A phenylalanine lay at one end of the binding site on the target, an acyl-CoA thioesterase from Gammaproteobacteria, at the tip of a strand running beside a helix. The starting design, a 71-residue minibinder, paired its first strand with that target strand and laid its first helix alongside. All structures and binding outcomes described here were predicted by computation rather than measured.

Target sequence: MPATGQFHFSHYLRVRYSEVDMQGFVFNANHVVYFQTALQEYFRVIGYDANTQDKGTDFHTVRLSVDFSSPIPADEEVEIHVRTARVGRSSITFDLIATKKSDQHLFSRAEIIWVNADQATHKSVPVSPNLLAQLSKQESVDFSKDEA

Starting binder: QDDFEELFFKAFLFAEEAEESLREADYDSSSRVVIDYDPDGGHVTVYIQVGDTKRRYIFDLDGNRIRKRDT

This is the structural model for those sequences.
Amino acid sequence: MPATGQFHFSHYLRVRYSEVDMQGFVFNANHVVYFQTALQEYFRVIGYDANTQDKGTDFHTVRLSVDFSSPIPADEEVEIHVRTARVGRSSITFDLIATKKSDQHLFSRAEIIWVNADQATHKSVPVSPNLLAQLSKQESVDFSKDEA
Amino acid sequence: QDDFEELFFKAFLFAEEAEESLREADYDSSSRVVIDYDPDGGHVTVYIQVGDTKRRYIFDLDGNRIRKRDT
Repeated sequence: MPATGQFHFSHYLRVRYSEVDMQGFVFNANHVVYFQTALQEYFRVIGYDANTQDKGTDFHTVRLSVDFSSPIPADEEVEIHVRTARVGRSSITFDLIATKKSDQHLFSRAEIIWVNADQATHKSVPVSPNLLAQLSKQESVDFSKDEA
Repeated sequence: QDDFEELFFKAFLFAEEAEESLREADYDSSSRVVIDYDPDGGHVTVYIQVGDTKRRYIFDLDGNRIRKRDT
């Protein structure tokens, strides 16, 4: 399993003491918060702004899968790596991994699937061509050929 | 949409408690949690694996646990 070899984006954080349990390890739910925060930063870096680009549609998380390999202690320095793995007609699949900054020791891995939907009708909507191009540029992959 | 994210977070809080209970028998194993939202069926499914132990829980969109025959 390549820890970081396919990833070109990471988001840094330091674990705060409010984020750990009584044993000093990050609650599993906070791994999800870290992943979602990093995904937001990933979209900011690629220049995607839903308020100006894709008005009237929203992405919704429809699947979240997390593999917890090793607990994260308090005060740890963590990198959350994010990449787009696939783009379907109306869906985007992200791969994310949380690693120790100093040696890239694996803490957890996630897969997140988003579906784009019309805000008024709640029906699925294709990923916009502009967003598809932004994701393709970020990953150096032509996602226009990933239609399922 | 905010309700959807709240439901996912509540499902993960449930999964964390369930996982801790399972870990009392298998403390050092890695684990996997999968949360699926089925908008057409109106369900959220939580899958938990700790080592070889697997559990599946189904919730309606209000967060109430349901059985397979409750649709």

Each step mutated the incumbent, the best design up to that point.

## Step 1

Binding-wise, the Q1->R/F4->Y/L13->F variant was predicted to be essentially unchanged, and the starting design remained the incumbent. R1 gave up the terminal glutamine's contacts with target D58 and H60, while Y4, in the helix, kept target H60 but lost T61. Position 13 engaged the target with neither side chain. The lost contacts apparently mattered little.

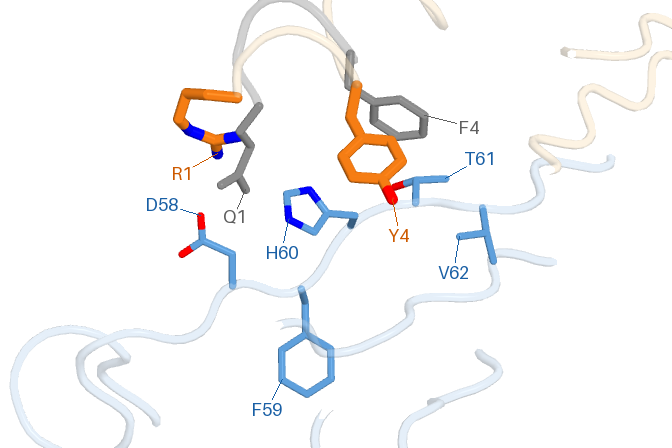
Q1->R/F4->Y near target D58, H60 and T61, with old side chains gray, new ones orange and target residues blue. Each close-up shows one of several predicted models, with close polar atoms joined by dashes; the text goes by what most predictions agree on, which may be fewer bonds.

## Step 2

Variant E16->R/R32->W showed a large loss in predicted affinity and was discarded. In the helix, E16 had hydrogen-bonded to the backbone of target N28 and A29, whereas arginine merely rested against A29. On the strand, tryptophan only grazed the target, forfeiting R32's salt bridge to target D67 and hydrogen bond to S65. Either polar loss could have been responsible.

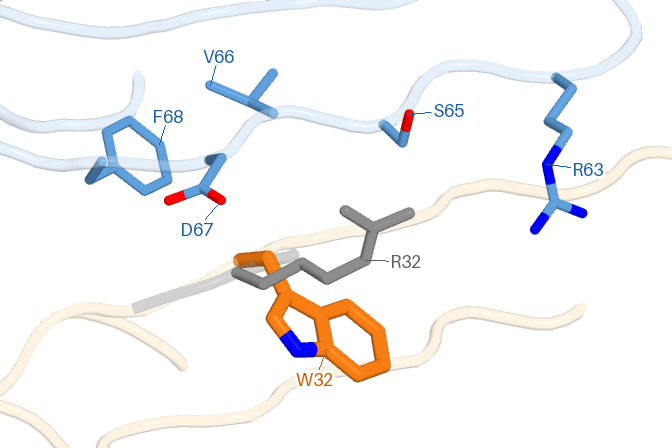
R32->W beside target S65, V66 and D67.

## Step 3

The predicted change in binding for Y27->P/Y37->A was an increase, making this the incumbent. Loop position 27 stayed clear of the target, and A37 retained the tyrosine's backbone hydrogen bond and packing with target V62. Binder F4 lost touch with target H60. These contacts did not account for the gain.

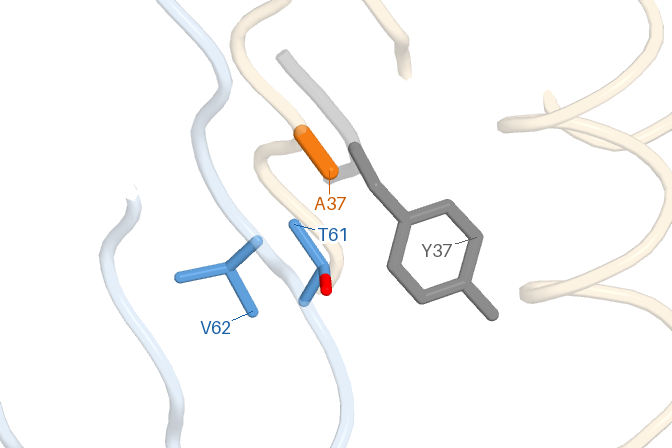
Y37->A beside target T61 and V62.

## Step 4

Modelled binding of F12->Y/S31->K/R32->K was severely impaired, and the incumbent stood. Y12 hydrogen-bonded to the backbone of target N28 but lost the phenylalanine's contact with L64. K31 added a hydrogen bond to target N28 and contact with F68, while K32 lost both the D67 salt bridge and the S65 hydrogen bond. The new bonds seemingly could not offset these losses.

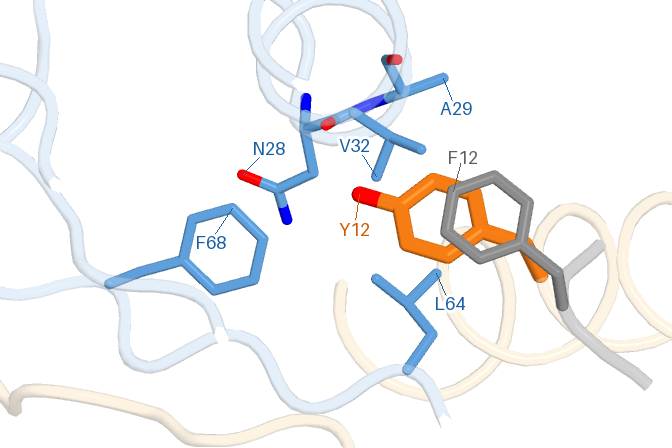
F12->Y among target N28, A29, V32 and L64.

## Step 5

Variant S31->I/I35->V gained predicted affinity and became the incumbent. Both strand positions kept their backbone hydrogen bonds, to target F68 and L64 respectively, and I31 added nonpolar contact with F68. Elsewhere, binder F9 reached target A29 and V33, and binder R32 moved away from the like-charged target R63, though it lost its bond to S65. Better hydrophobic packing was a plausible cause, but neither mutation was tested alone.

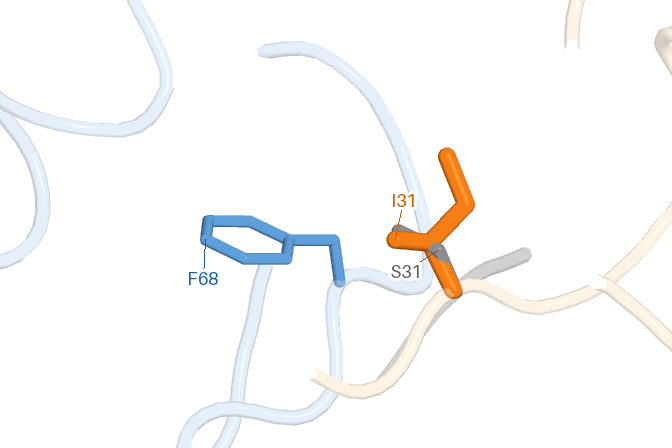
S31->I beside target F68.

## Step 6

For F8->Y/V33->I, computed binding decreased, and the variant was dropped. Helix residue F8 had lain along target T61 through L64; tyrosine hydrogen-bonded to the T61 backbone but lost V62 and R63. I33 reproduced the valine's backbone bond to target V66 and contact with F68. Either added bulk may have fitted poorly.

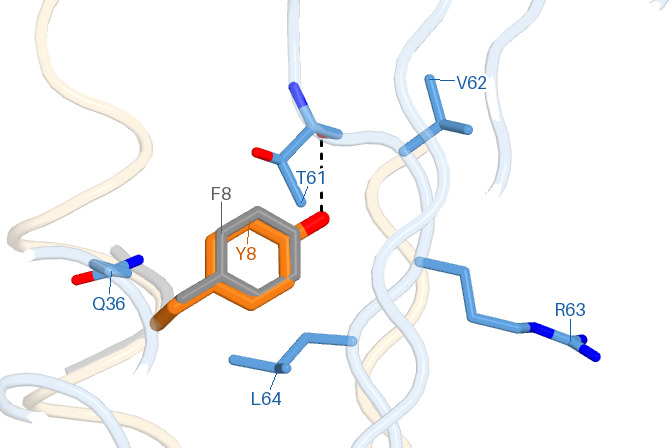
F8->Y beside target T61, V62, R63 and L64.

## Step 7

The Q1->I/I31->L/R32->L variant was expected to bind less well and was set aside. Position 1 lost only a glancing contact, and L31 met target F68 as isoleucine had. L32 still touched target D67 but, being uncharged, could not form the salt bridge, which was the most evident candidate for the decline.

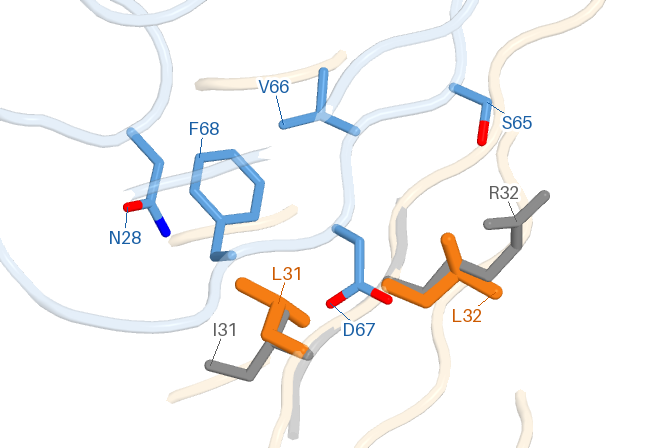
I31->L/R32->L beside target D67 and F68.

## Step 8

Variant F4->E/E5->P/F9->Y brought a gain in modelled affinity and replaced the incumbent. F4 had only leaned on target H60; glutamate kept that contact and hydrogen-bonded to both the backbone and side chain of T61, as suits a good acceptor. P5 largely withdrew from target Q36, and Y9 preserved the contacts with target A29 and V33. Binder D40 also gained a hydrogen bond to target H122. The new polar links probably helped, although no single mutation could be credited.

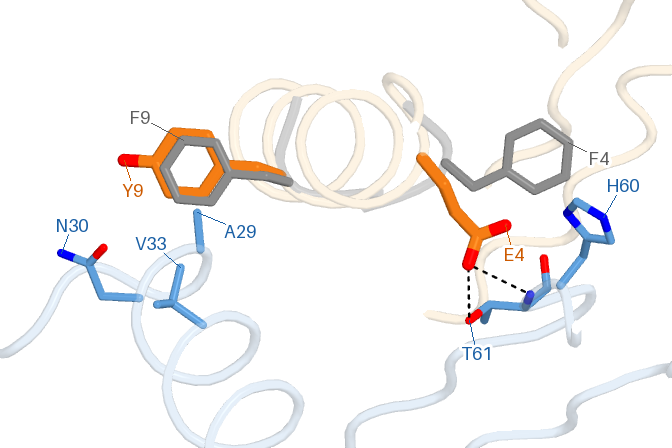
F4->E/F9->Y near target A29, V33, H60 and T61.

## Step 9

The predicted change for F8->M/V35->I was a steep decrease in binding, so neither mutation was kept. M8 still touched target T61 and L64, and I35 held the backbone bond to L64. However, binder E4 lost its bond to the target T61 side chain, and binder D40 its bond to target H122. A flexible methionine may have seated the helix less firmly than a ring.

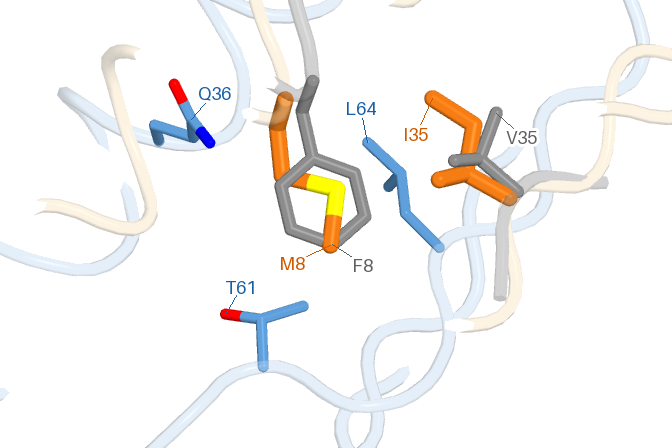
F8->M/V35->I beside target T61 and L64.

## Step 10

Predicted binding of F12->A/E20->Q was badly impaired, leaving the incumbent in place. F12 had bridged the target's helix (A29, V32) and strand (L64, V66, F68), but alanine reached only the helix. The bond to target H122 also disappeared. Because position 20 made no lasting contact either way, the vacated hydrophobic patch was the likelier cause.

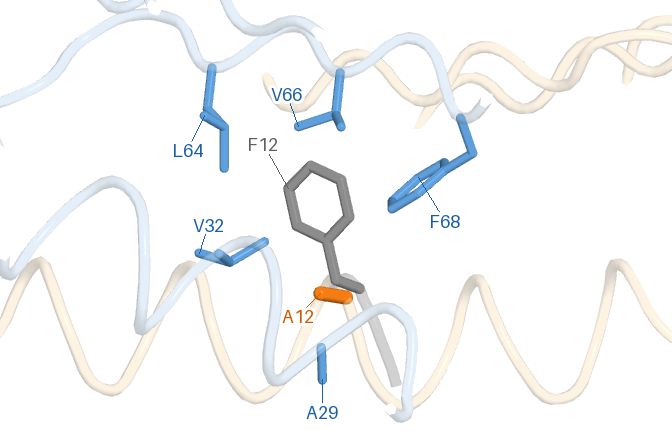
F12->A among target A29, V32, L64, V66 and F68.

## Step 11

Variant F12->A/V34->Q lost predicted affinity and was not retained. A12 again missed the target strand, while Q34 lay against target R63 and S65 as valine had. Binder E16 gained a bond to the backbone of target A29 and moved away from the like-charged D21, perhaps explaining why the loss was milder than in step 10.

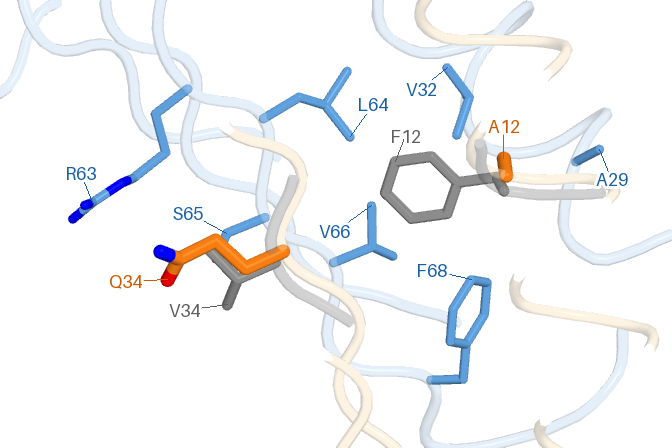
F12->A/V34->Q near target V32, R63, L64 and S65.

## Step 12

For F8->W/F12->R, computed binding fell sharply, and the incumbent was kept. Both phenylalanines had touched target L64, but the variant could not be placed reliably, so its contacts were unknown. A larger ring and a charge on this nonpolar surface may each have been disruptive.

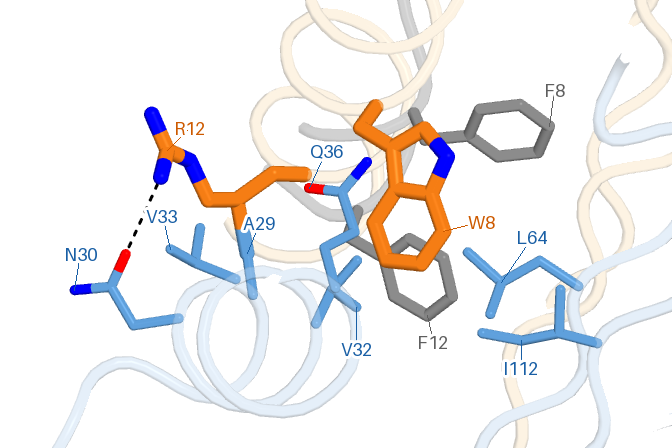
F8->W/F12->R near target A29, V32 and L64.

## Step 13

The D2->N/F12->E variant was modelled as binding far more weakly and was discarded. Position 2 remained off the interface. Like alanine, E12 retained target A29 and V32 but lost L64, V66 and F68, and hydrogen bonds to target T61 and H122 also lapsed. A carboxylate was presumably a poor substitute for a ring among hydrophobic side chains.

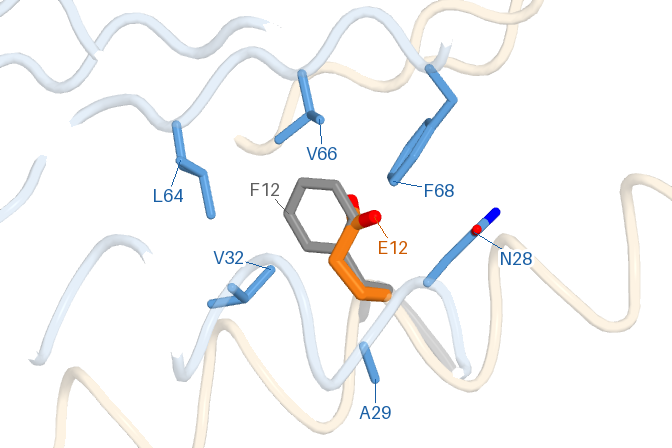
F12->E among target A29, V32, L64, V66 and F68.

## Step 14

Variant E4->D/F8->S/Y9->L suffered a large predicted loss in affinity and was dropped. The shorter D4 no longer reached target H60 or T61, S8 lost L64 and only brushed T61, and L9 kept target V33 but not A29. Shrinking these helix side chains together probably stripped away too much of the interface.

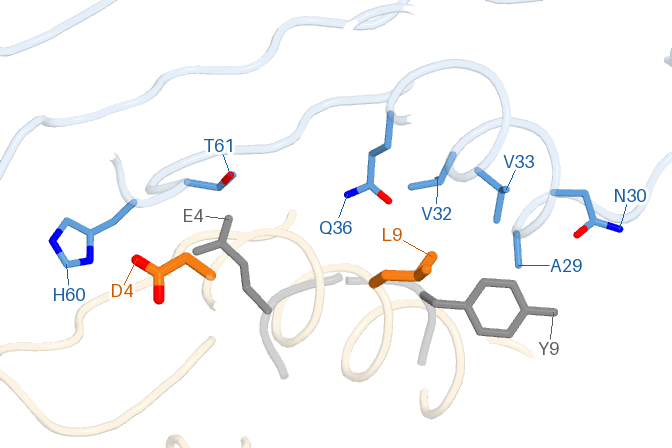
E4->D/Y9->L near target A29, V33, H60 and T61.

## Step 15

The predicted change in binding for P5->E/V34->E was negligible, and the incumbent stayed. E5 hydrogen-bonded to target Q40, and E34 added a salt bridge to target R63 while keeping the valine's contacts. Such bonds may barely repay the cost of removing water from charged groups.

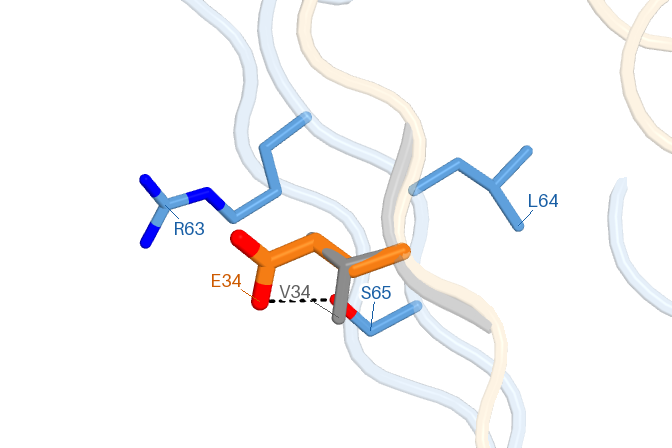
V34->E beside target R63 and S65.

## Step 16

Binding-wise, F8->Y/E16->T/V33->I was predicted to be greatly impaired and was not adopted. Y8 added contact with target V62, and I33 matched the valine's contacts. T16 lost the glutamate's backbone bond to target N28 and its contact with F27, and bonds to target T61 and H122 also broke. The drop exceeded that of step 6, hinting that E16 mattered, although the incumbents differed.

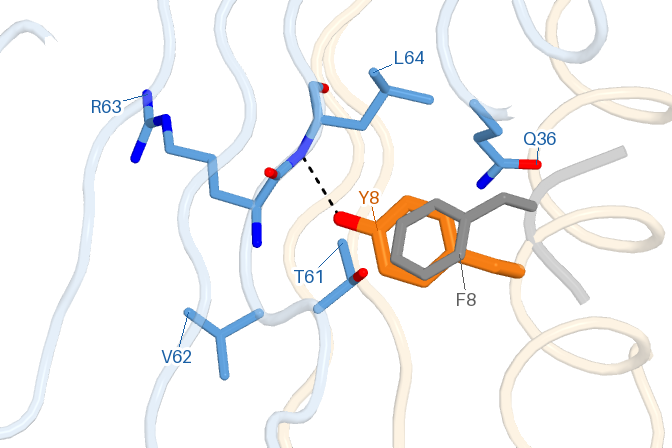
F8->Y beside target T61, V62 and L64.

## Final design and site preferences

The best design came from step 8 and carried F4->E/E5->P/F9->Y/Y27->P/S31->I/I35->V/Y37->A. It was predicted to bind far better than the starting design, with a confidently modelled interface.

Final binder: QDDEPELFYKAFLFAEEAEESLREADPDSSIRVVVDADPDGGHVTVYIQVGDTKRRYIFDLDGNRIRKRDT

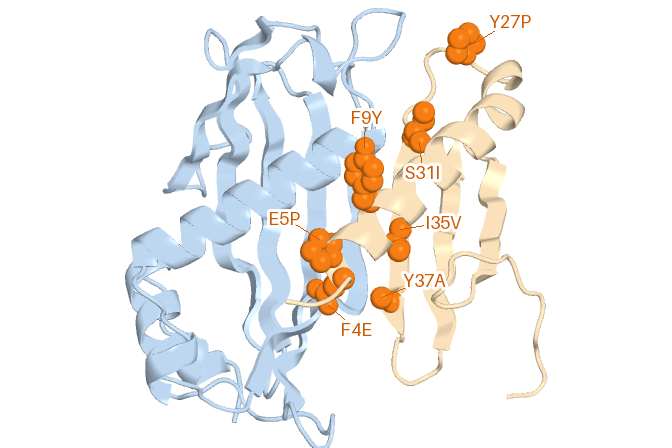
The final complex, with the target pale blue, the binder pale orange and side chains differing from the start as orange spheres.

The predictions favored a binder strand whose positions 31, 33, 35 and 37 paired through the backbone with target F68, V66, L64 and V62. Its preferred side chains included isoleucine at 31 against target F68, arginine at 32 for target D67, and small residues at 35 and 37. On the binder helix, they favored phenylalanines at 8 and 12 over the hydrophobic surface around target L64, an aromatic ring at 9, and glutamates at 4 and 16 long enough to hydrogen-bond with target T61 and the N28 backbone.

Since mutations always came in groups, these preferences were inferences. Extra polar contacts from binder positions 5 and 34 brought no predicted benefit. The changes to avoid were shortening either helix glutamate, giving up the salt bridge to target D67 and, most consistently, replacing binder F8 or F12: every variant that did so was predicted to bind more weakly.